The starting design is an 88-residue minibinder that rests its first and fourth helices against a largely helical face of an adenine methyltransferase from Gallibacterium.

Target sequence: MIDNLKEKDYWATPKEVVENIQRLTGLNFNLDACANKQNTKCEEFITEEQNTLITDWGKYKQVFMNPSYCNPLPFIIKAVNECYRNHNQVAILLNIDTSTRWFKVCEVFASQIYFITSGRISFLDYRTKEKVKGNNKPQMIAVFYPPCSKKYSNKVQTYFIDINNLQ

Starting design: MTEDQILEIIDKGVELARLYSPEEIKELFPKDKKYSSPEEVIEELDKLIEKKRKEKGFDPKDPKSYVKPDLAPIFTPIFDFLIKLFKK

The two are predicted to dock like this:
């Protein structure tokens, strides 16, 4: 098996996709919780060395997160905890795999899930700034709110968004 | 800690949230509540669920609502603890 996992470490969400996620959700991101200087979508960001799981994100943040898809479960739990502790609002870009343990966490705790249909996100390799051809997985956006928010939902609200409306 | 334990904790916390009033939950899960292990979390949730089952004449075939209750008071201290276990 060729190690595609190392190549995926260089995948970045295109800026236009993040801007369209902001329009869909009504969020204005001011923290990128899983980023580096080359790929961040926000002036404020948390690097792998800093480790978002052990970092306090600050209060009242609107957070974008594209975590490692090998093990997203801790990152989703962290996002929920940040909503509860800090009143943060969090949008997480994830693969679609409803059979996984981490999807169960989204099912229980997310307010909205946007399933991307009709295609897949064309990520960028942030080393070259060129589109990656190897994304064979569909994506969704899971959105988490503190219970005091007007956008919080006691029942996950489910949406389907055509890829052509994101890129 | 295993991912099966995490899911078990979540399922039991949700069940507990449907059995207890918000006032009872605030007393049972103060914001500064501490845990020593995932097994301790599971054991406490099990005891609290069983206590309410005995008081209410439990019927496992009578689901209540599809609207999730307010989960934050229960899961804030639990997730504070679980996040520490995800460290290297």
């Amino acid at each position: 098996m060729i190690d595609n996992l190392k190549e995926k470490d260089y995948w970045a969400t295109p800026k236009e996709v993040v801007e369209n996620i902001q329009r869909l959700t009504g969020l204005n991101f001011n923290l990128d919780a899983c980023a580096n200087k080359q790929n961040t979508k926000c002036e404020e960001f948390i690097t792998e060395e800093q480790n978002t799981l052990i970092t306090d994100w600050g209060k009242y943040k609107q957070v974008f997160m594209n975590p490692s898809y090998c093990n997203p479960l801790p990152f989703i739990i962290k996002a929920v905890n940040e909503c509860y502790r800090n009143h943060n609002q969090v949008a997480i870009l994830l693969n679609i795999d409803t059979s996984t343990r981490w999807f169960k966490v989204c099912e229980v705790f997310a307010s909205q899930i946007y399933f991307i249909t009709s295609g897949r996100i064309s990520f960028l390799d942030y080393r070259t700034k060129e589109k990656v051809k190897g994304n064979n997985k569909p994506q969704m956006i899971a959105v988490f709110y503190p219970p005091c928010s007007k956008k919080y939902s006691n029942k996950v609200q489910t949406y389907f968004i055509d890829i052509n409306n994101l890129q | 800690m295993t991912e099966d334990q995490i899911l078990e904790i979540i399922d039991k916390g949700v069940e507990l949230a449907r059995l207890y009033s918000p006032e009872e939950i605030k007393e049972l899960f103060p914001k500064d509540k501490k845990y020593s292990s995932p097994e301790e979390v599971i054991e406490e949730l099990d005891k609290l669920i069983e206590k309410k089952r005995k008081e209410k004449g439990f019927d496992p075939k009578d689901p209540k609502s599809y609207v999730k209750p307010d989960l934050a008071p229960i899961f804030t201290p639990i997730f504070d603890f679980l996040i520490k276990l995800f460290k290297k």

All structures and binding effects here are computed, not measured. Each round mutates the parent sequence, the best design up to that point.

## Round 1

Binder L7 lies against target R101 and K104, and V67 grazes target N154. Is predicted binding tighter or looser after L7W/V67Q?

Result: Looser, so the parent sequence stays. W7 gains no partners for its extra bulk and Q67 has no steady contact. Either could be responsible.

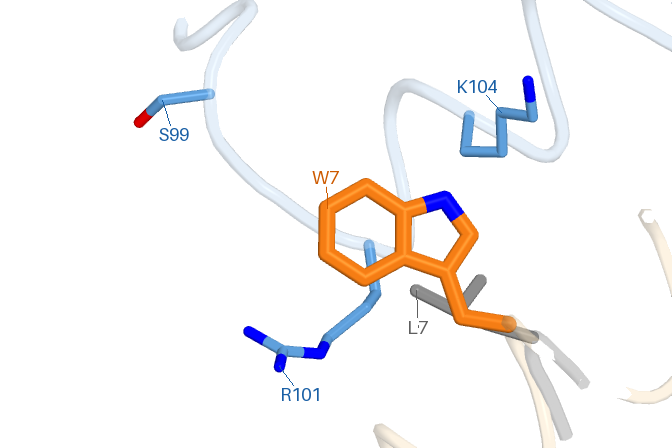
L7W near target R101 and K104, with the old side chain gray, the new one orange and target residues blue. Throughout, dashed lines are the polar contacts of just the one model drawn; the discussion ignores those that don't recur across predictions.

## Round 2

In helix 4, K68 hydrogen-bonds to the target backbone, A72 touches target Y84, and F79 sits among target I77, V80, N81 and F109. In what direction, if any, would K68Y/A72D/F79D move predicted binding?

Result: Sharply downward. No reliable pose emerges. Putting a charge into F79's mostly nonpolar site is one plausible cause.

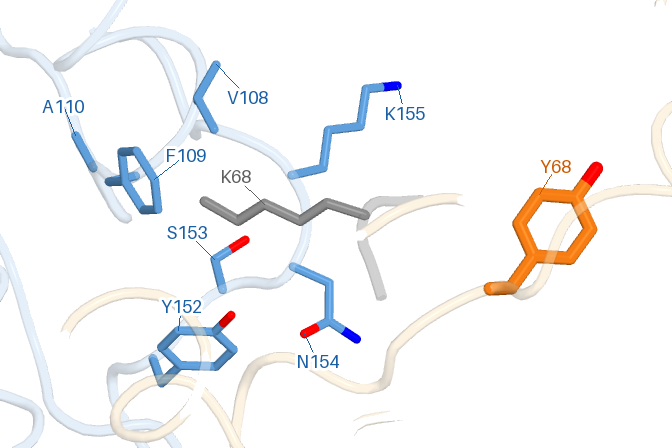
K68Y, laid onto the earlier pose, near target V108, A110 and N154.

## Round 3

What does L7V/F79P do to modelled binding, given that L7 meets target R101 and K104, and F79 the patch around target V80?

Result: It greatly impairs it, leaving no dependable pose. Proline removes the aromatic ring and probably distorts helix 4.

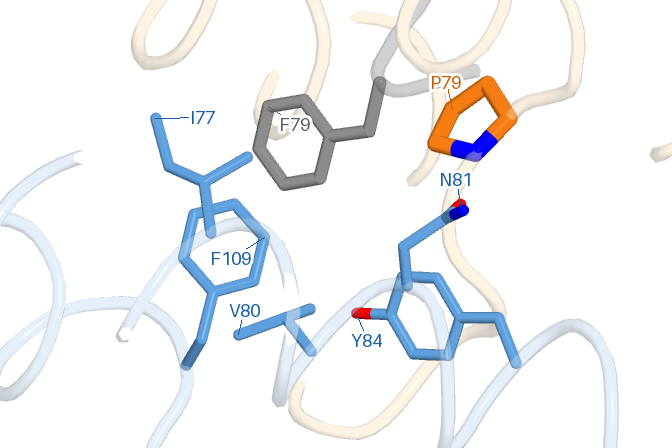
F79P, laid onto the earlier pose, near target I77, V80 and F109.

## Round 4

P69, early in helix 4, brushes target Y152. Would P69E tighten or loosen the predicted grip?

Result: Tighten it, and P69E is carried forward. E69 has no steady contact, but the binder's K68 backbone now hydrogen-bonds to target Y152 and T76 meets target Y84, suggesting an indirect benefit.

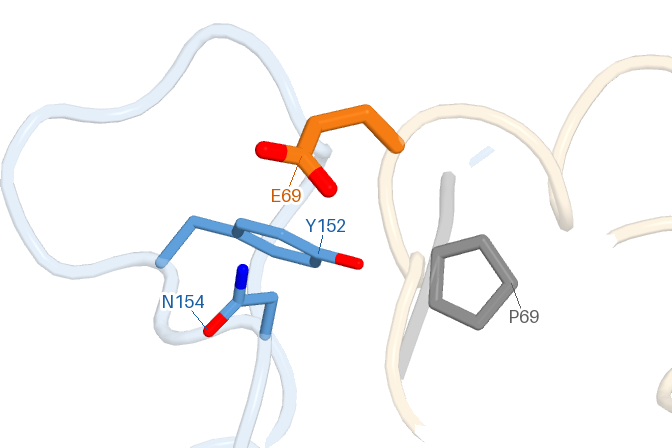
P69E near target Y152 and N154, with the old binder laid onto the new pose.

## Round 5

L7 rests on target R101 and K104, and K87 on target I54. Is L7V/K87A deleterious to predicted binding?

Result: No, it is advantageous, and both mutations are kept. V7 retains R101, A87 only skims I54, and binder I83 gains target I77. Smaller side chains may let the helices settle better.

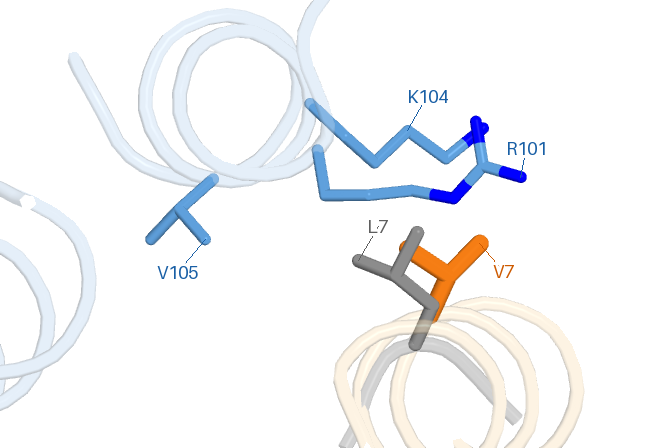
L7V beside target R101, K104 and V105.

## Round 6

D11 forms a salt bridge with target K104, while A87 skims target I54. Is modelled binding tighter or looser after D11P/A87K?

Result: Looser. K87 regains I54, but P11 has no steady contact. Besides removing the bridge, proline likely disturbs helix 1.

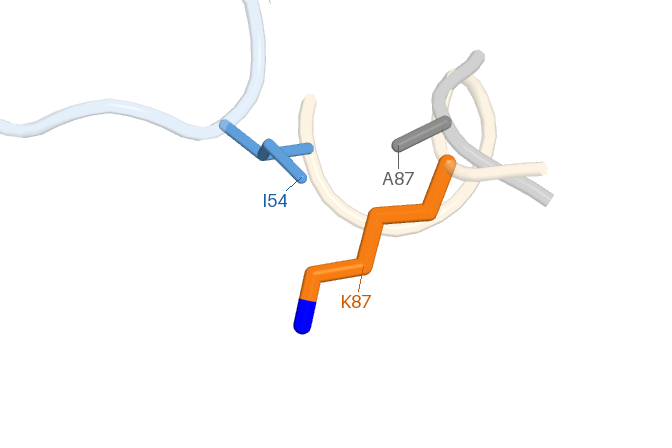
A87K beside target I54.

## Round 7

T76 in helix 4 now leans on target R85. Which way, if any, would T76D move predicted binding?

Result: It stays about level, and the mutation is dropped. D76 touches target Y84 and forms a salt bridge with R85, but binder D80 loses its hydrogen bond to target N81, perhaps cancelling the gain.

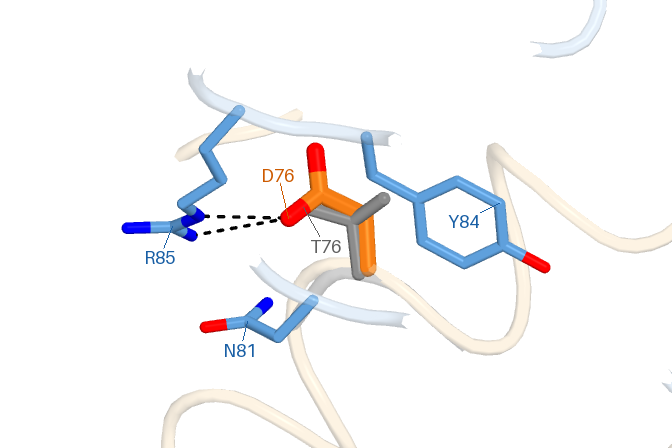
T76D near target N81, Y84 and R85.

## Round 8

I6 lightly touches target L73 and I77, while V67 grazes target N154 and K68 lies against it. What does I6V/V67T/K68Q do to computed binding?

Result: It enhances it, giving a new parent sequence. V6 settles on L73, and T67 has no steady partner. Q68 hydrogen-bonds to the target's V108 backbone and meets its P147 and S153. The gain could come from either helix.

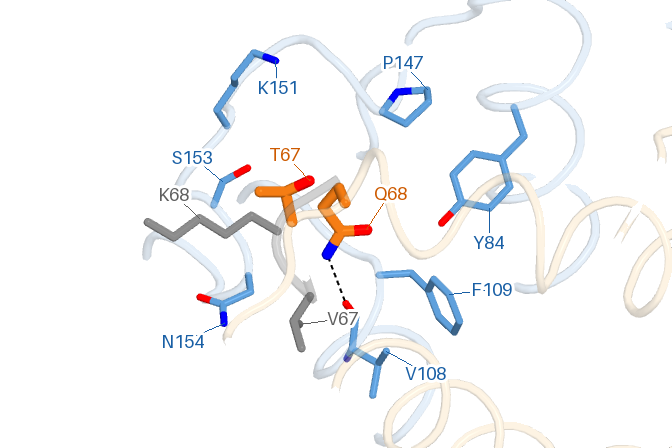
K68Q/V67T near target V108, P147 and N154, with the old binder laid onto the new pose.

## Round 9

L71 touches target F109, and D80 bonds with target N81 and R85. Would L71G/D80P tighten or loosen the modelled grip?

Result: Loosen it greatly. G71 loses F109, and P80 rests on N81 with neither hydrogen bond nor salt bridge. Glycine and proline may also destabilize helix 4.

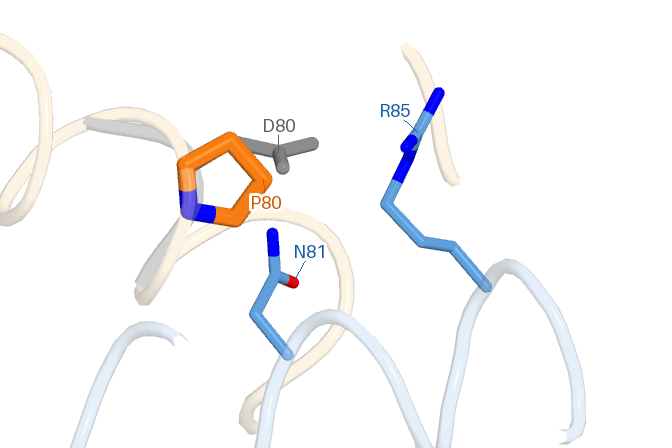
D80P beside target N81 and R85.

## Round 10

V7 contacts target R101 and K104, D11 pairs with that lysine, and F86 covers target L73, P74 and I77. Is V7L/D11L/F86W predicted to be deleterious?

Result: No, it is roughly neutral, and the parent sequence stands. L7 and W86 keep the same partners, while L11 gives up the salt bridge, which may therefore be dispensable.

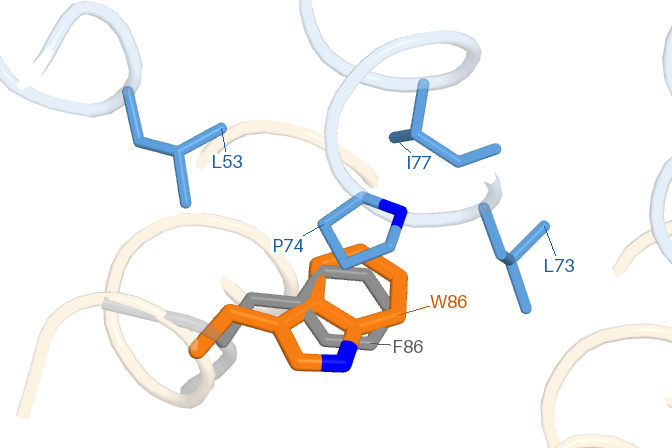
F86W near target L73, P74 and I77.

## Round 11

Loop residue Y66 touches target N154, while F75 and F79 share target F109. Should we expect tighter or looser binding after Y66Q/F75A/F79L?

Result: Far looser, as modelled. Q66 and A75 make no steady contact, and L79 reaches only target N81 and Y84. Uncovering the hydrophobic patch is the likely cost.

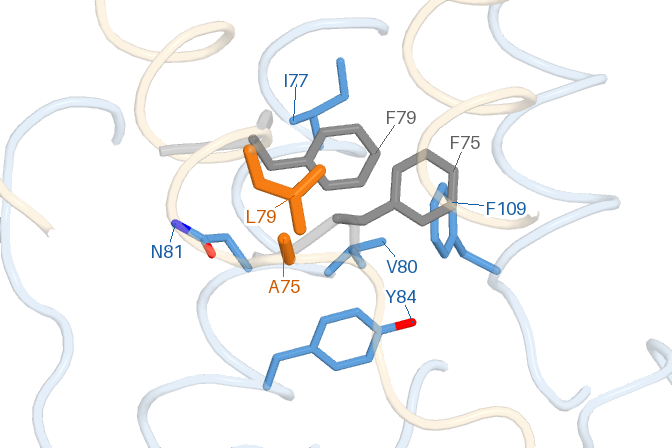
F79L/F75A near target I77, V80 and F109.

## Round 12

Q68 bonds to the target's V108 backbone, and F75 and F79 press on its F109. In what direction would Q68K/F75M/F79Y move computed binding?

Result: Steeply downward. Yet K68 adds hydrogen bonds to the target backbone, and M75 and Y79 keep their partners. The contacts do not explain the drop.

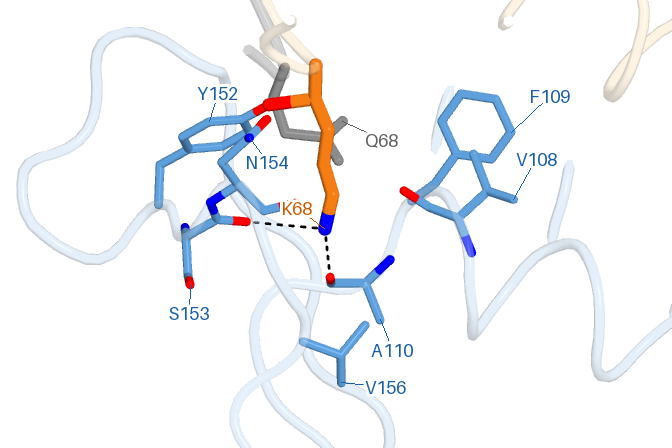
Q68K near target V108, A110, S153 and N154.

## Round 13

Y66, in the loop before helix 4, rests on target N154. What does Y66F do to predicted binding?

Result: It leaves it essentially unchanged and is not kept. F66 makes a backbone hydrogen bond with target Y152, and its neighbours reach target K150 and K151. Losses in helix 4, including Q68's bond to target V108, may offset this.

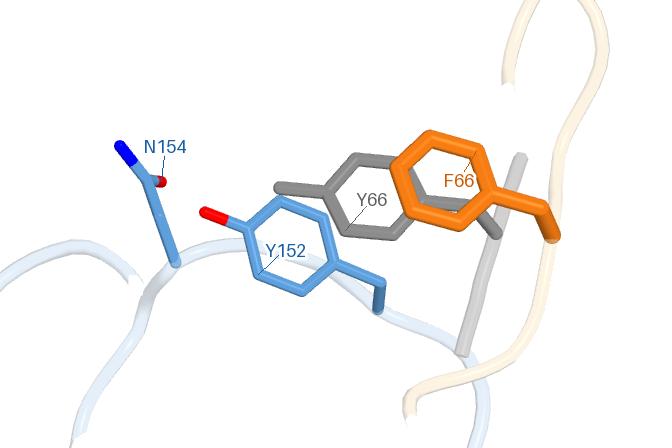
Y66F beside target Y152 and N154.

## Round 14

E69 now touches target C148, and F75 lies on target F109. Would E69I/F75D tighten or loosen the expected grip?

Result: Loosen it severely, with no reliable pose predicted. Aspartate is probably a poor match for the nonpolar F109, though E69I may contribute.

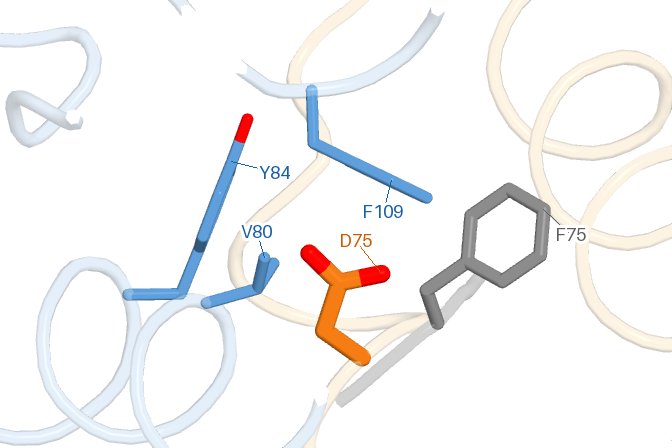
F75D near target V80, Y84 and F109.

## Round 15

F86, near the end of helix 4, covers target L73, P74 and I77. Is F86H deleterious to modelled binding?

Result: Yes, deleterious. H86 holds only P74, suggesting that a smaller, more polar ring covers this hydrophobic surface less well than phenylalanine or tryptophan.

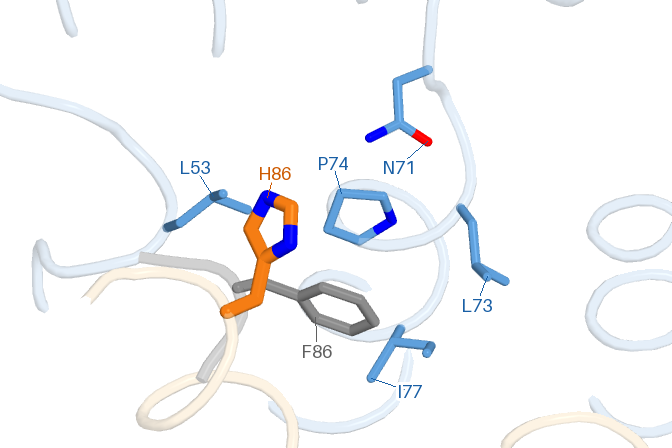
F86H near target L73, P74 and I77.

## Round 16

A72 meets target Y84 and P147, F79 covers the patch around target V80, and D80 bonds with target N81 and R85. Is predicted binding tighter or looser after A72M/F79H/D80A?

Result: Much looser. M72 and H79 keep their partners, but A80 loses both polar interactions. That loss and a polar ring in a greasy site may both matter.

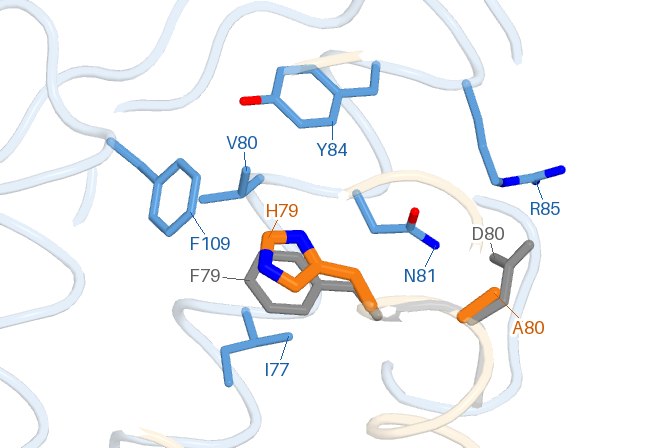
F79H/D80A near target V80, N81, R85 and F109.

## Round 17

A72 sits against target Y84 and P147, and F75 against target F109. Which way, if any, would A72L/F75I move modelled binding?

Result: Far downward. L72 also reaches F109 and I75 retains it, but binder T76 and I83 lose target R85 and N81, respectively. Added bulk or the missing flat ring may shift helix 4.

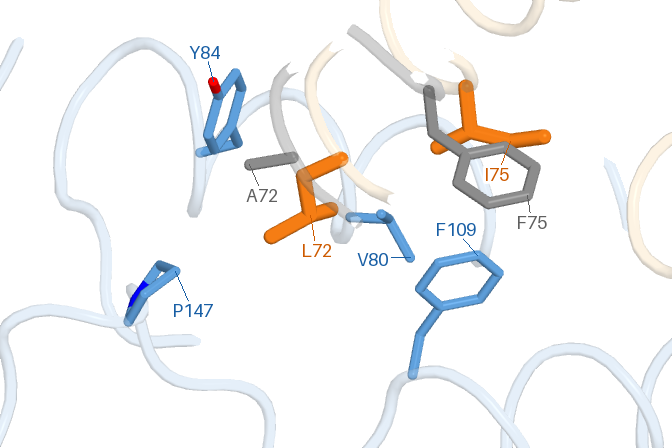
A72L/F75I near target Y84, F109 and P147.

## Round 18

I10 touches target V108 and F109, and D11 pairs with target K104. What does I10V/D11L do to computed binding?

Result: It leaves it about the same and is not adopted. V10 keeps both partners and L11 lies along K104, so nonpolar contact may substitute for the salt bridge.

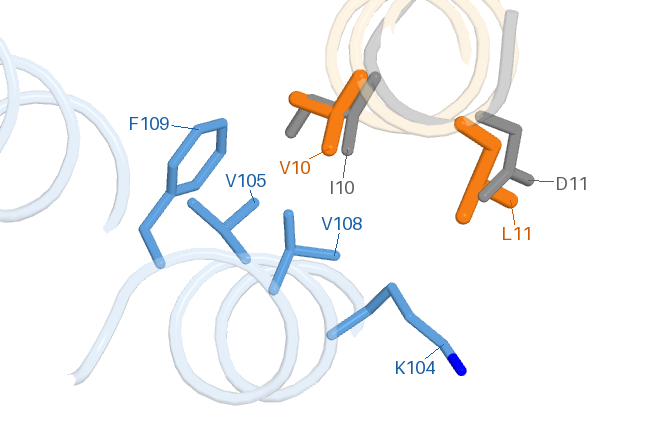
I10V/D11L near target K104, V108 and F109.

## The final design

The best design, from round 8, carries I6V/L7V/V67T/K68Q/P69E/K87A and is predicted to bind far better than the start.

Final sequence: MTEDQVVEIIDKGVELARLYSPEEIKELFPKDKKYSSPEEVIEELDKLIEKKRKEKGFDPKDPKSYTQEDLAPIFTPIFDFLIKLFAK

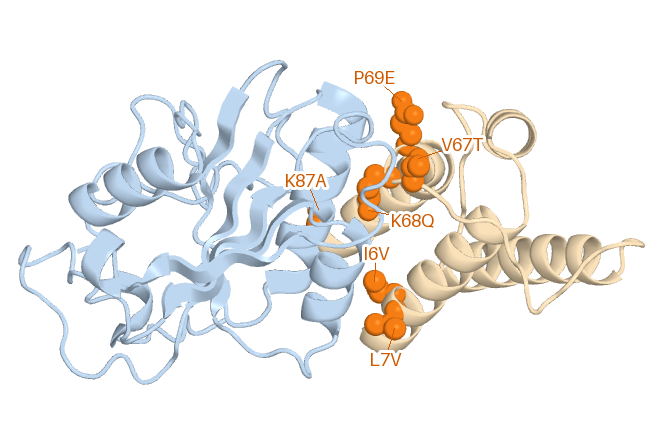
The final complex, with the target pale blue, the binder pale orange and mutated side chains as orange spheres.

What does this target want? The predictions favor a helix that presents phenylalanines at binder positions 75 and 79 to the patch formed by target I77, V80 and F109. Every replacement there fares far worse, though always alongside other mutations. Binder position 86 suits a large hydrophobic ring, phenylalanine or apparently tryptophan, over target L73, P74 and I77.

Around that core, combined mutations point to leucine at binder position 71, a small residue at 72, and aspartate at 80 facing target N81 and R85. Glutamate is favored over proline at binder position 69, while valines at 6 and 7, glutamine at 68 and alanine at 87 belong to favorable combinations. Salt bridges from positions 11 and 76 seem optional. The predictions argue against proline or glycine within the contacting helices, and against charged or polar replacements for the three interface phenylalanines.